# Designing a minibinder for a Ciceribacter phage tail assembly protein

The target is a phage tail assembly protein, or possibly one domain of it, from an unclassified Ciceribacter.

Target sequence: MTDVIKYTLKSPVNLSSGVKLTEVTLREPEVGDMIAVEDSGGGETARVAHLLARMCDMDRADFALIKSRDAQAMKAKADKKWGNEEQDGGNSPS

The site is mostly helical. It mixes hydrophobic residues, including V31, M34, I35, L51 and W82, with acidic ones such as E28, E38, D39 and D79. A 65-residue minibinder meets it through its second and third helices.

Starting binder: SEEEIEKELEALLAMIENGENFREAMKKALEIKERVEASGKETPPLRKIFRRIARVARRKRFANV

The two are predicted to dock like this:
């Protein structure tokens, strides 16, 4: 069972579908997500946006409507929850 | 066998951490993951290694900014 992050947008956006997006749900990225991001190329900023879009289960075009402040907050929360590295693996095996 | 799969995945993880053949190592890891899932041999240790691979790959490609 994978935990998710529920994140409320500081700047709600109107999606191309006509839906007003006020909250997103981010899932932990998987190996497949990382490969898809690598295959699409682009610079680091484009790759981060692509990964976040996949984590939110959003089209990249729709995710591009999200303000940078919100995207950065999503990334910060994802980094905190699912970590740059697995620290408990080495320190707390319980 | 699970032991052989774990050994291969750990080798791929090391390649990913070093950046050597990163894209190829990631693609092989995904291929193994799909095969394990299809064969029903997915175990908690294997899931943990796949999760670690994804986390390391994210760290290597998403520097702090």
């Amino acid at each position: 069972m994978t935990d998710v992050i529920k994140y409320t947008l500081k700047s709600p956006v109107n999606l191309s579908s006509g839906v007003k997006l006020t909250e997103v749900t981010l899932r932990e990225p998987e190996v497949g997500d990382m490969i898809a991001v690598e295959d699409s190329g682009g610079g680091e900023t484009a790759r981060v946006a692509h990964l976040l879009a996949r984590m939110c289960d959003m089209d990249r075009a729709d995710f591009a409507l999200i303000k940078s402040r919100d995207a950065q907050a999503m990334k910060a929360k994802a980094d905190k929850k699912w970590g740059n590295e697995e620290q408990d693996g080495g320190n707390s095996p319980s | 066998s699970e032991e052989e799969i774990e050994k291969e995945l750990e080798a791929l993880l090391a390649m990913i951490e070093n950046g050597e053949n990163f894209r190829e190592a990631m693609k092989k890891a995904l291929e193994i993951k799909e095969r394990v899932e299809a064969s029903g041999k997915e175990t908690p240790p294997l899931r943990k290694i796949f999760r670690r691979i994804a986390r390391v790959a994210r760290r290597k490609r998403f520097a702090n900014v």

All structures and outcomes here are computed rather than measured, and real binding may differ. Each candidate is made from the best design so far, called the parent, and compared with it. Substitutions always refer to the binder.

## Candidate 1

True or false: would A57G outperform the parent? True, by a wide predicted margin.

Binder A57, in helix 3, rests against target M34, which glycine only grazes. Binder R58 and F62 also leave M34, while L30 gains contact with target V31. Removing the methyl group may let the helix settle into a better position. A57G is carried forward.

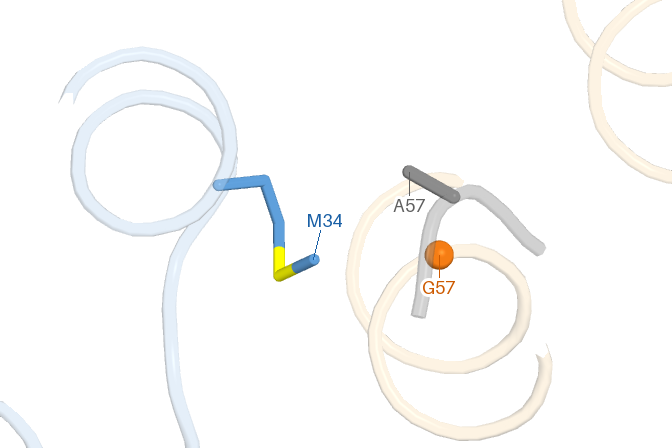
A57G beside target M34, with the old side chain in gray, the new one in orange and the target in blue. These views use one predicted model apiece and draw its polar contacts as dashes; the text follows the consensus of the predictions, so the two can differ.

## Candidate 2

What is the expected outcome of R58I? Binding is likely much impaired.

Binder R58 lies against target P29, L51 and A78, forms a salt bridge with D79 and hydrogen-bonds to the backbone of W82. With isoleucine, no reliable complex emerges. A short side chain that branches near the backbone may fit this pocket poorly. The parent stays.

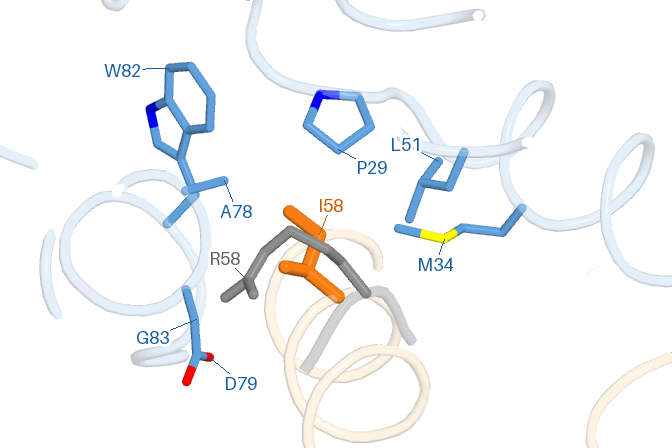
R58I with target P29, M34, L51, A78, D79, W82 and G83.

## Candidate 3

Does R61H with F62L enhance affinity, reduce it or leave it unchanged? The pair sharply reduces predicted affinity.

Binder R61 pairs with target E38, and F62 nestles among target V48, L51, L52, K75 and D79. The candidate has no dependable placement. Histidine loses reach and most of the charge, and leucine loses the aromatic ring, but their effects cannot be separated. Both are dropped.

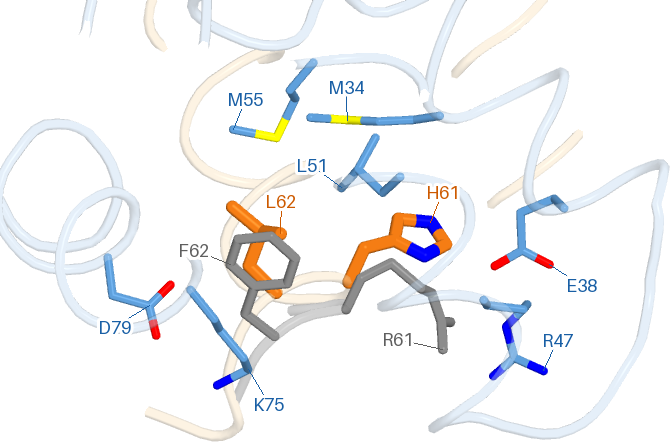
R61H and F62L with target M34, E38, R47, L51, M55, K75 and D79.

## Candidate 4

Does A29I with F62Y make a better or a worse binder? A far worse one, in the prediction.

Binder A29, in helix 2, only brushes target V31, while F62 occupies a largely hydrophobic pocket. The docking becomes uncertain. Isoleucine could crowd its surroundings, or tyrosine's hydroxyl could be awkward to bury. Neither is kept.

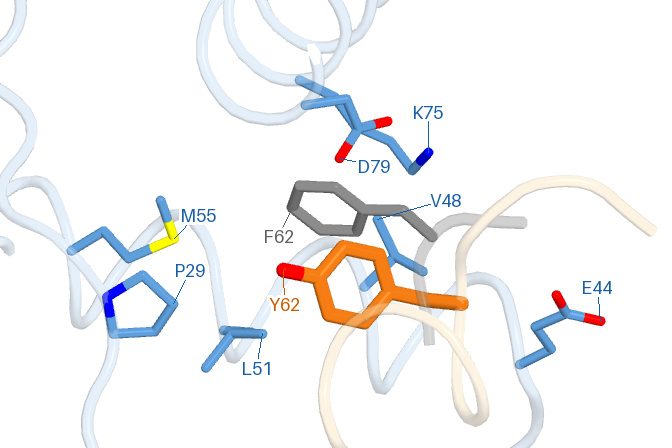
F62Y with target P29, E44, V48, L51, M55, K75 and D79.

## Candidate 5

Is R52V likely to hurt the interaction? Yes, the modelled damage is severe.

Binder R52 hardly reaches target E85, yet valine leaves no trustworthy complex. So small a contact does not explain the result, though valine's weak helix-forming tendency may contribute. The parent stays.

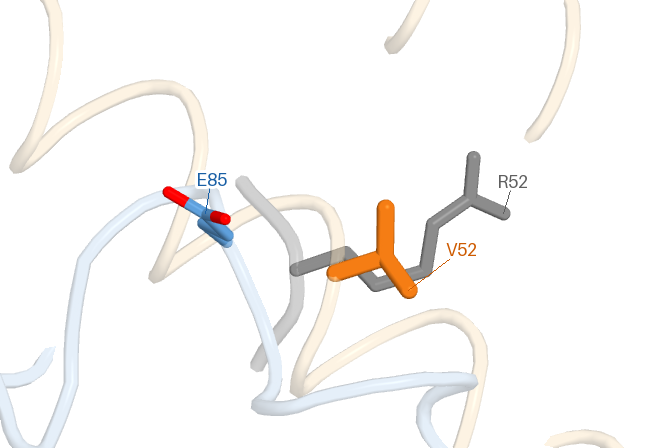
R52V beside target E85.

## Candidate 6

True or false: would R51N bind better than the parent? False, it is predicted to underperform.

Binder R51 forms a salt bridge with target E28. Asparagine, shorter and neutral, makes no lasting contact, which suggests that this acidic loop wants a long, positive partner. R51 is retained.

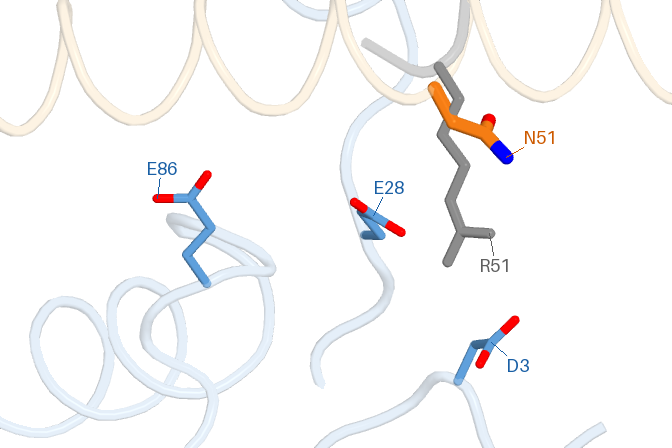
R51N with target D3, E28 and E86.

## Candidate 7

How is R58M expected to compare with the parent? Binding is likely much improved.

Methionine gives up arginine's salt bridge and hydrogen bond, keeps target P29, L51 and A78, and adds packing against target M55 and W82. The pocket appears to favor a hydrophobic chain that is long and flexible, which would also account for the isoleucine result. R58M joins the parent.

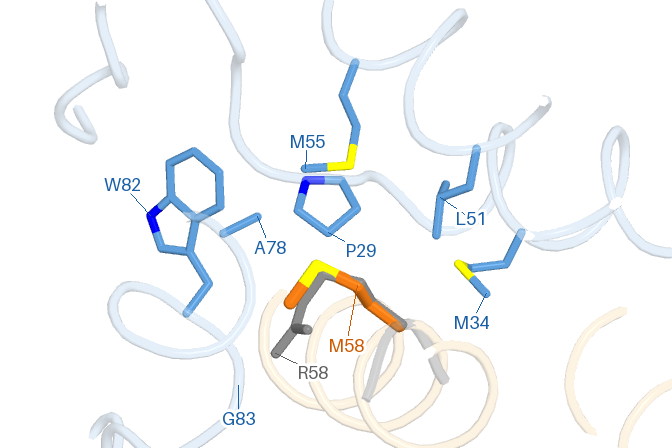
R58M with target P29, M34, L51, M55, A78, W82 and G83.

## Candidate 8

How would you categorise the effect of R52H on affinity? It is predicted to be neutral.

In this parent, binder R52 has no persistent target contact. Histidine leans on target E85, and binder V65 gains a backbone hydrogen bond to target K75, without evident benefit. Arginine seems replaceable here, although valine fared badly in the earlier parent. R52H is not adopted.

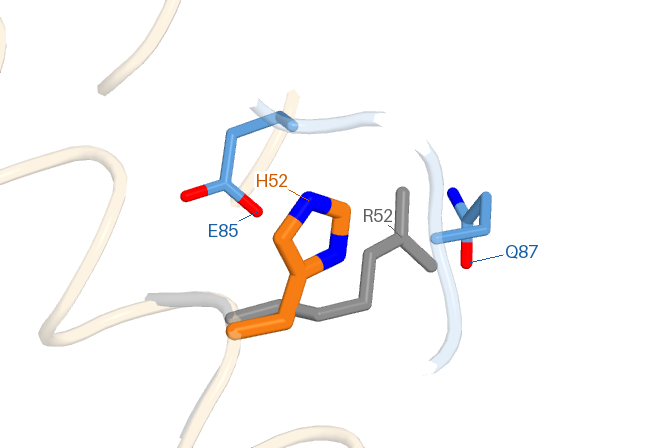
R52H with target E85 and Q87.

## Candidate 9

Do F22Y and K48D together give a better or a worse binder? A better one, as modelled.

Binder residue 22, in helix 2, lies against target E38 with either ring, and binder residue 48, in helix 3, makes no steady contact with either charge. The contacts therefore leave the gain unexplained, and neither substitution can take the credit alone. Both are carried forward.

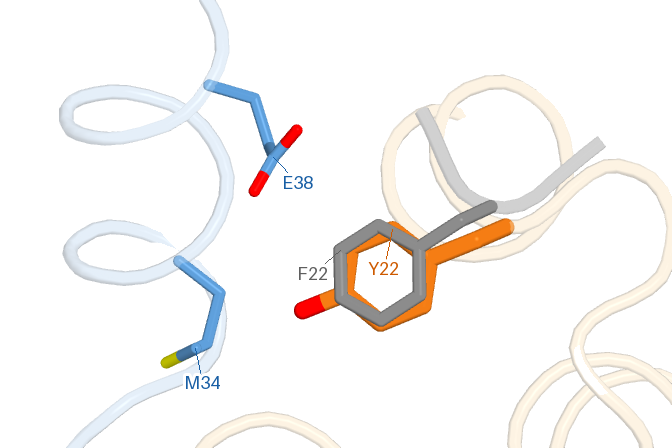
F22Y with target M34 and E38.

## Candidate 10

Is R61L likely to harm binding? Yes, it is expected to.

Binder R61 touches target M34 and forms salt bridges with E38 and E44, despite lying near the positive R47. Leucine instead meets target R47, V48 and L51, and binder F62 loses target L52. The new packing apparently cannot repay the lost charge pairs. R61 stays.

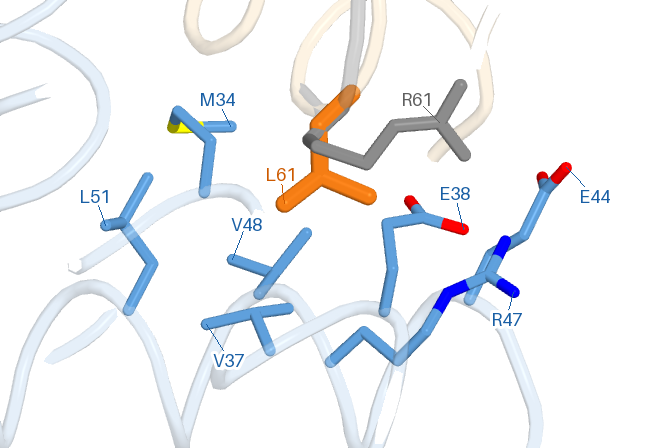
R61L with target M34, V37, E38, E44, R47, V48 and L51.

## Candidate 11

True or false: would R59K beat the parent? False, the two are predicted to tie.

Binder R59 lies against target D79 and G83, forming a salt bridge with D79. Lysine keeps the charge but only skims both residues, so this bridge probably contributes little. The parent is unchanged.

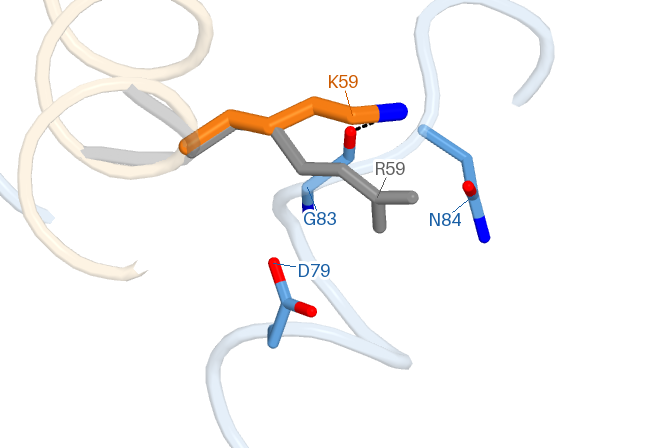
R59K with target D79, G83 and N84.

## Candidate 12

What outcome is expected for R23N? Binding is likely impaired.

Binder R23, in helix 2, rests on target E38 and pairs with D39. Asparagine keeps the first contact but loses the salt bridge, and binder R61 loses its packing on target M34 and E38. This acidic patch seems to need the positive charge. R23 stays.

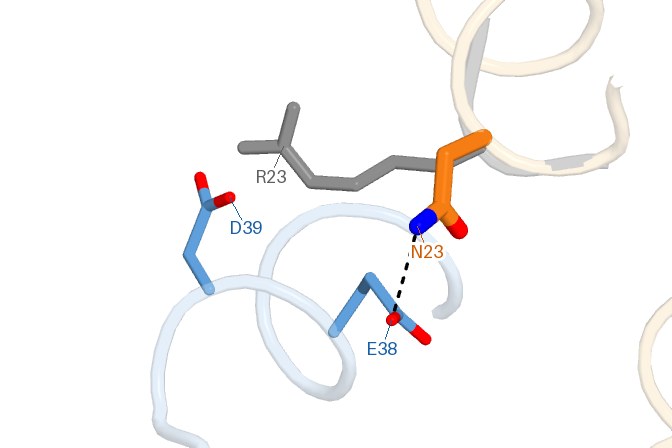
R23N with target E38 and D39.

## Candidate 13

Is A14S with K27R affinity-enhancing, affinity-reducing or neutral? Neutral, by prediction.

Binder residue 14, in helix 1, has no regular target contact before or after. Binder K27 grazes target I35, whereas arginine packs against it and pairs with target D39. Meanwhile, binder R61 loses target M34. Neither substitution is kept.

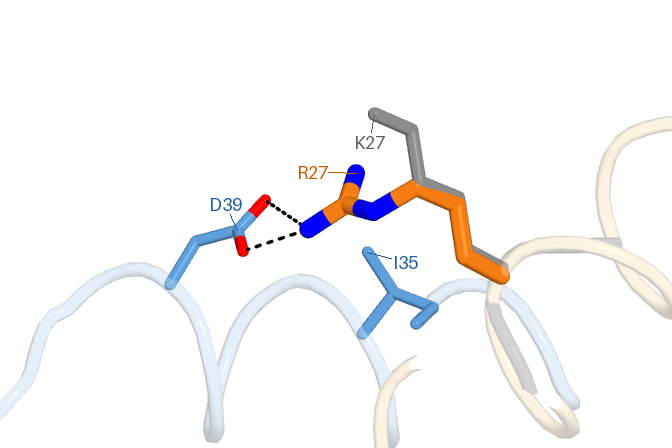
K27R with target I35 and D39.

## Candidate 14

Does K27R alone make a better or a worse binder? Neither; predicted binding stays comparable.

Arginine again gains target I35 and D39, and binder R55 picks up a salt bridge with target D88. Since binder R23 already pairs with D39, a second partner may add little. The matching tie also suggests that A14S was not masking a gain. The parent stays.

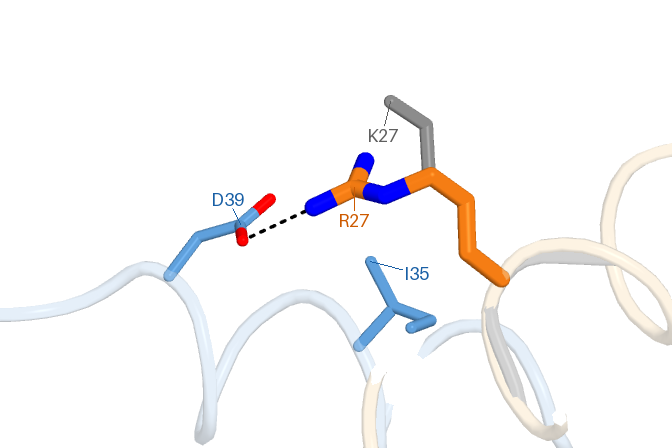
K27R alone with target I35 and D39.

## Candidate 15

Would A54Q hurt the interaction? Yes, the prediction is for weaker binding.

Binder A54 sits against target E30 and V31. Glutamine adds hydrogen bonds to target E28 and the backbone of P29, but leaves V31. Binder L30 loses target V31 and G32, and binder R51 loses its bridge to E28. The larger side chain probably disrupts a close fit. A54 stays.

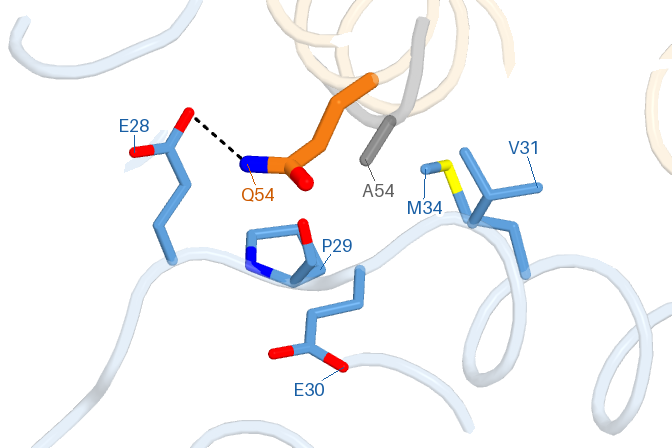
A54Q with target E28, P29, E30, V31 and M34.

## Candidate 16

True or false: would R59K with R61L outperform the parent? False, it is expected to fall behind.

Lysine keeps only target G83. Leucine again trades the bridges to target E38 and E44 for packing on R47, V48 and L51. The single substitutions point to R61L as the likely cause. Both are dropped.

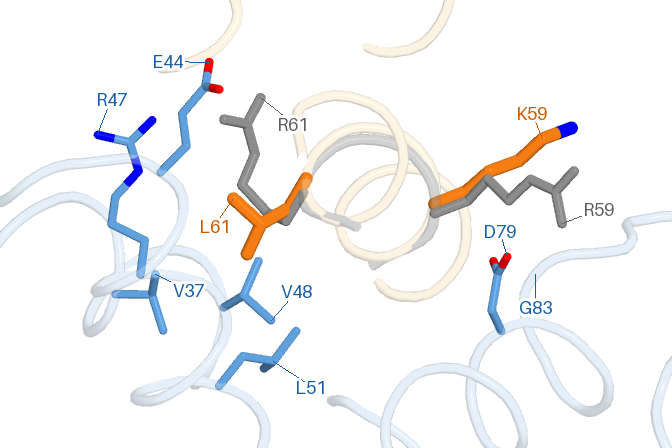
R59K and R61L with target V37, E44, R47, V48, L51, D79 and G83.

## Candidate 17

What is the expected result of A29G with R55A? Binding is likely impaired.

Binder residue 29 brushes target V31 either way. Binder R55 pairs with target E28 and lies on W82, whereas alanine meets only E85. Binder R61 and F62 also lose some packing partners. Losing R55 is a plausible cause, but glycine could also loosen helix 2. Neither is adopted.

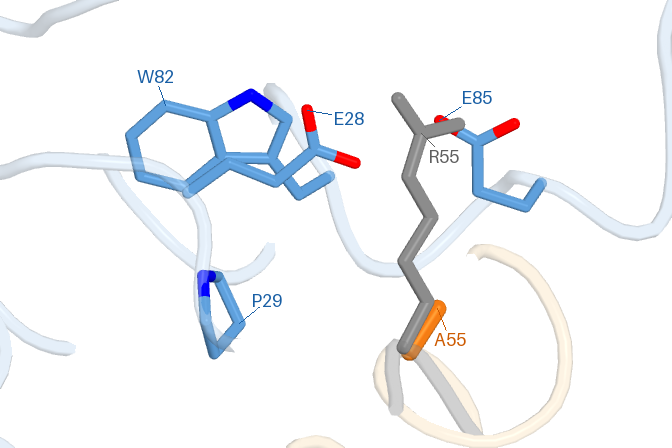
R55A with target E28, P29, W82 and E85.

## What this target wants

The best design is candidate 9, carrying F22Y, K48D, A57G and R58M. It is predicted to bind far better than the starting design, with a confidently modelled interface.

Final binder: SEEEIEKELEALLAMIENGENYREAMKKALEIKERVEASGKETPPLRDIFRRIARVGMRKRFANV

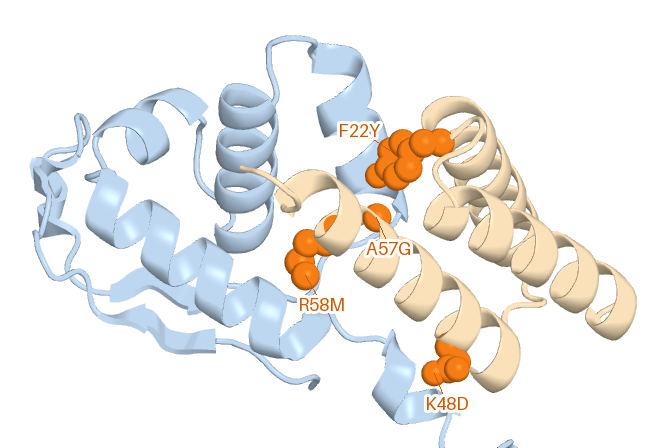
The final complex, with the target in pale blue, the binder in pale orange and the changed side chains as orange spheres.

The predictions favor a hydrophobic center with small residues where the chains approach closely. Binder M58 supplies a long, unbranched chain to the pocket of target P29, L51, M55, A78 and W82, and F62 sits beside it against target V48, L51 and L52. Binder A54 and G57 appear best kept small. Binder M26, L30 and I53, never varied, cover the patch around target V31.

Around that center, the predictions favor long, positive side chains facing the target's acids: binder R23 with D39, R51 with E28, and R61 with E38 and E44. Binder R55, also facing E28, probably belongs with them, though like F62 it was changed only in combination. Y22 and D48 are supported only as a pair.

They disfavor β-branched residues at binder positions 52 and 58, glutamine at 54, and shorter, neutral replacements for R23, R51 or R61. Added contacts alone, as with K27R, bring no assured gain in predicted binding.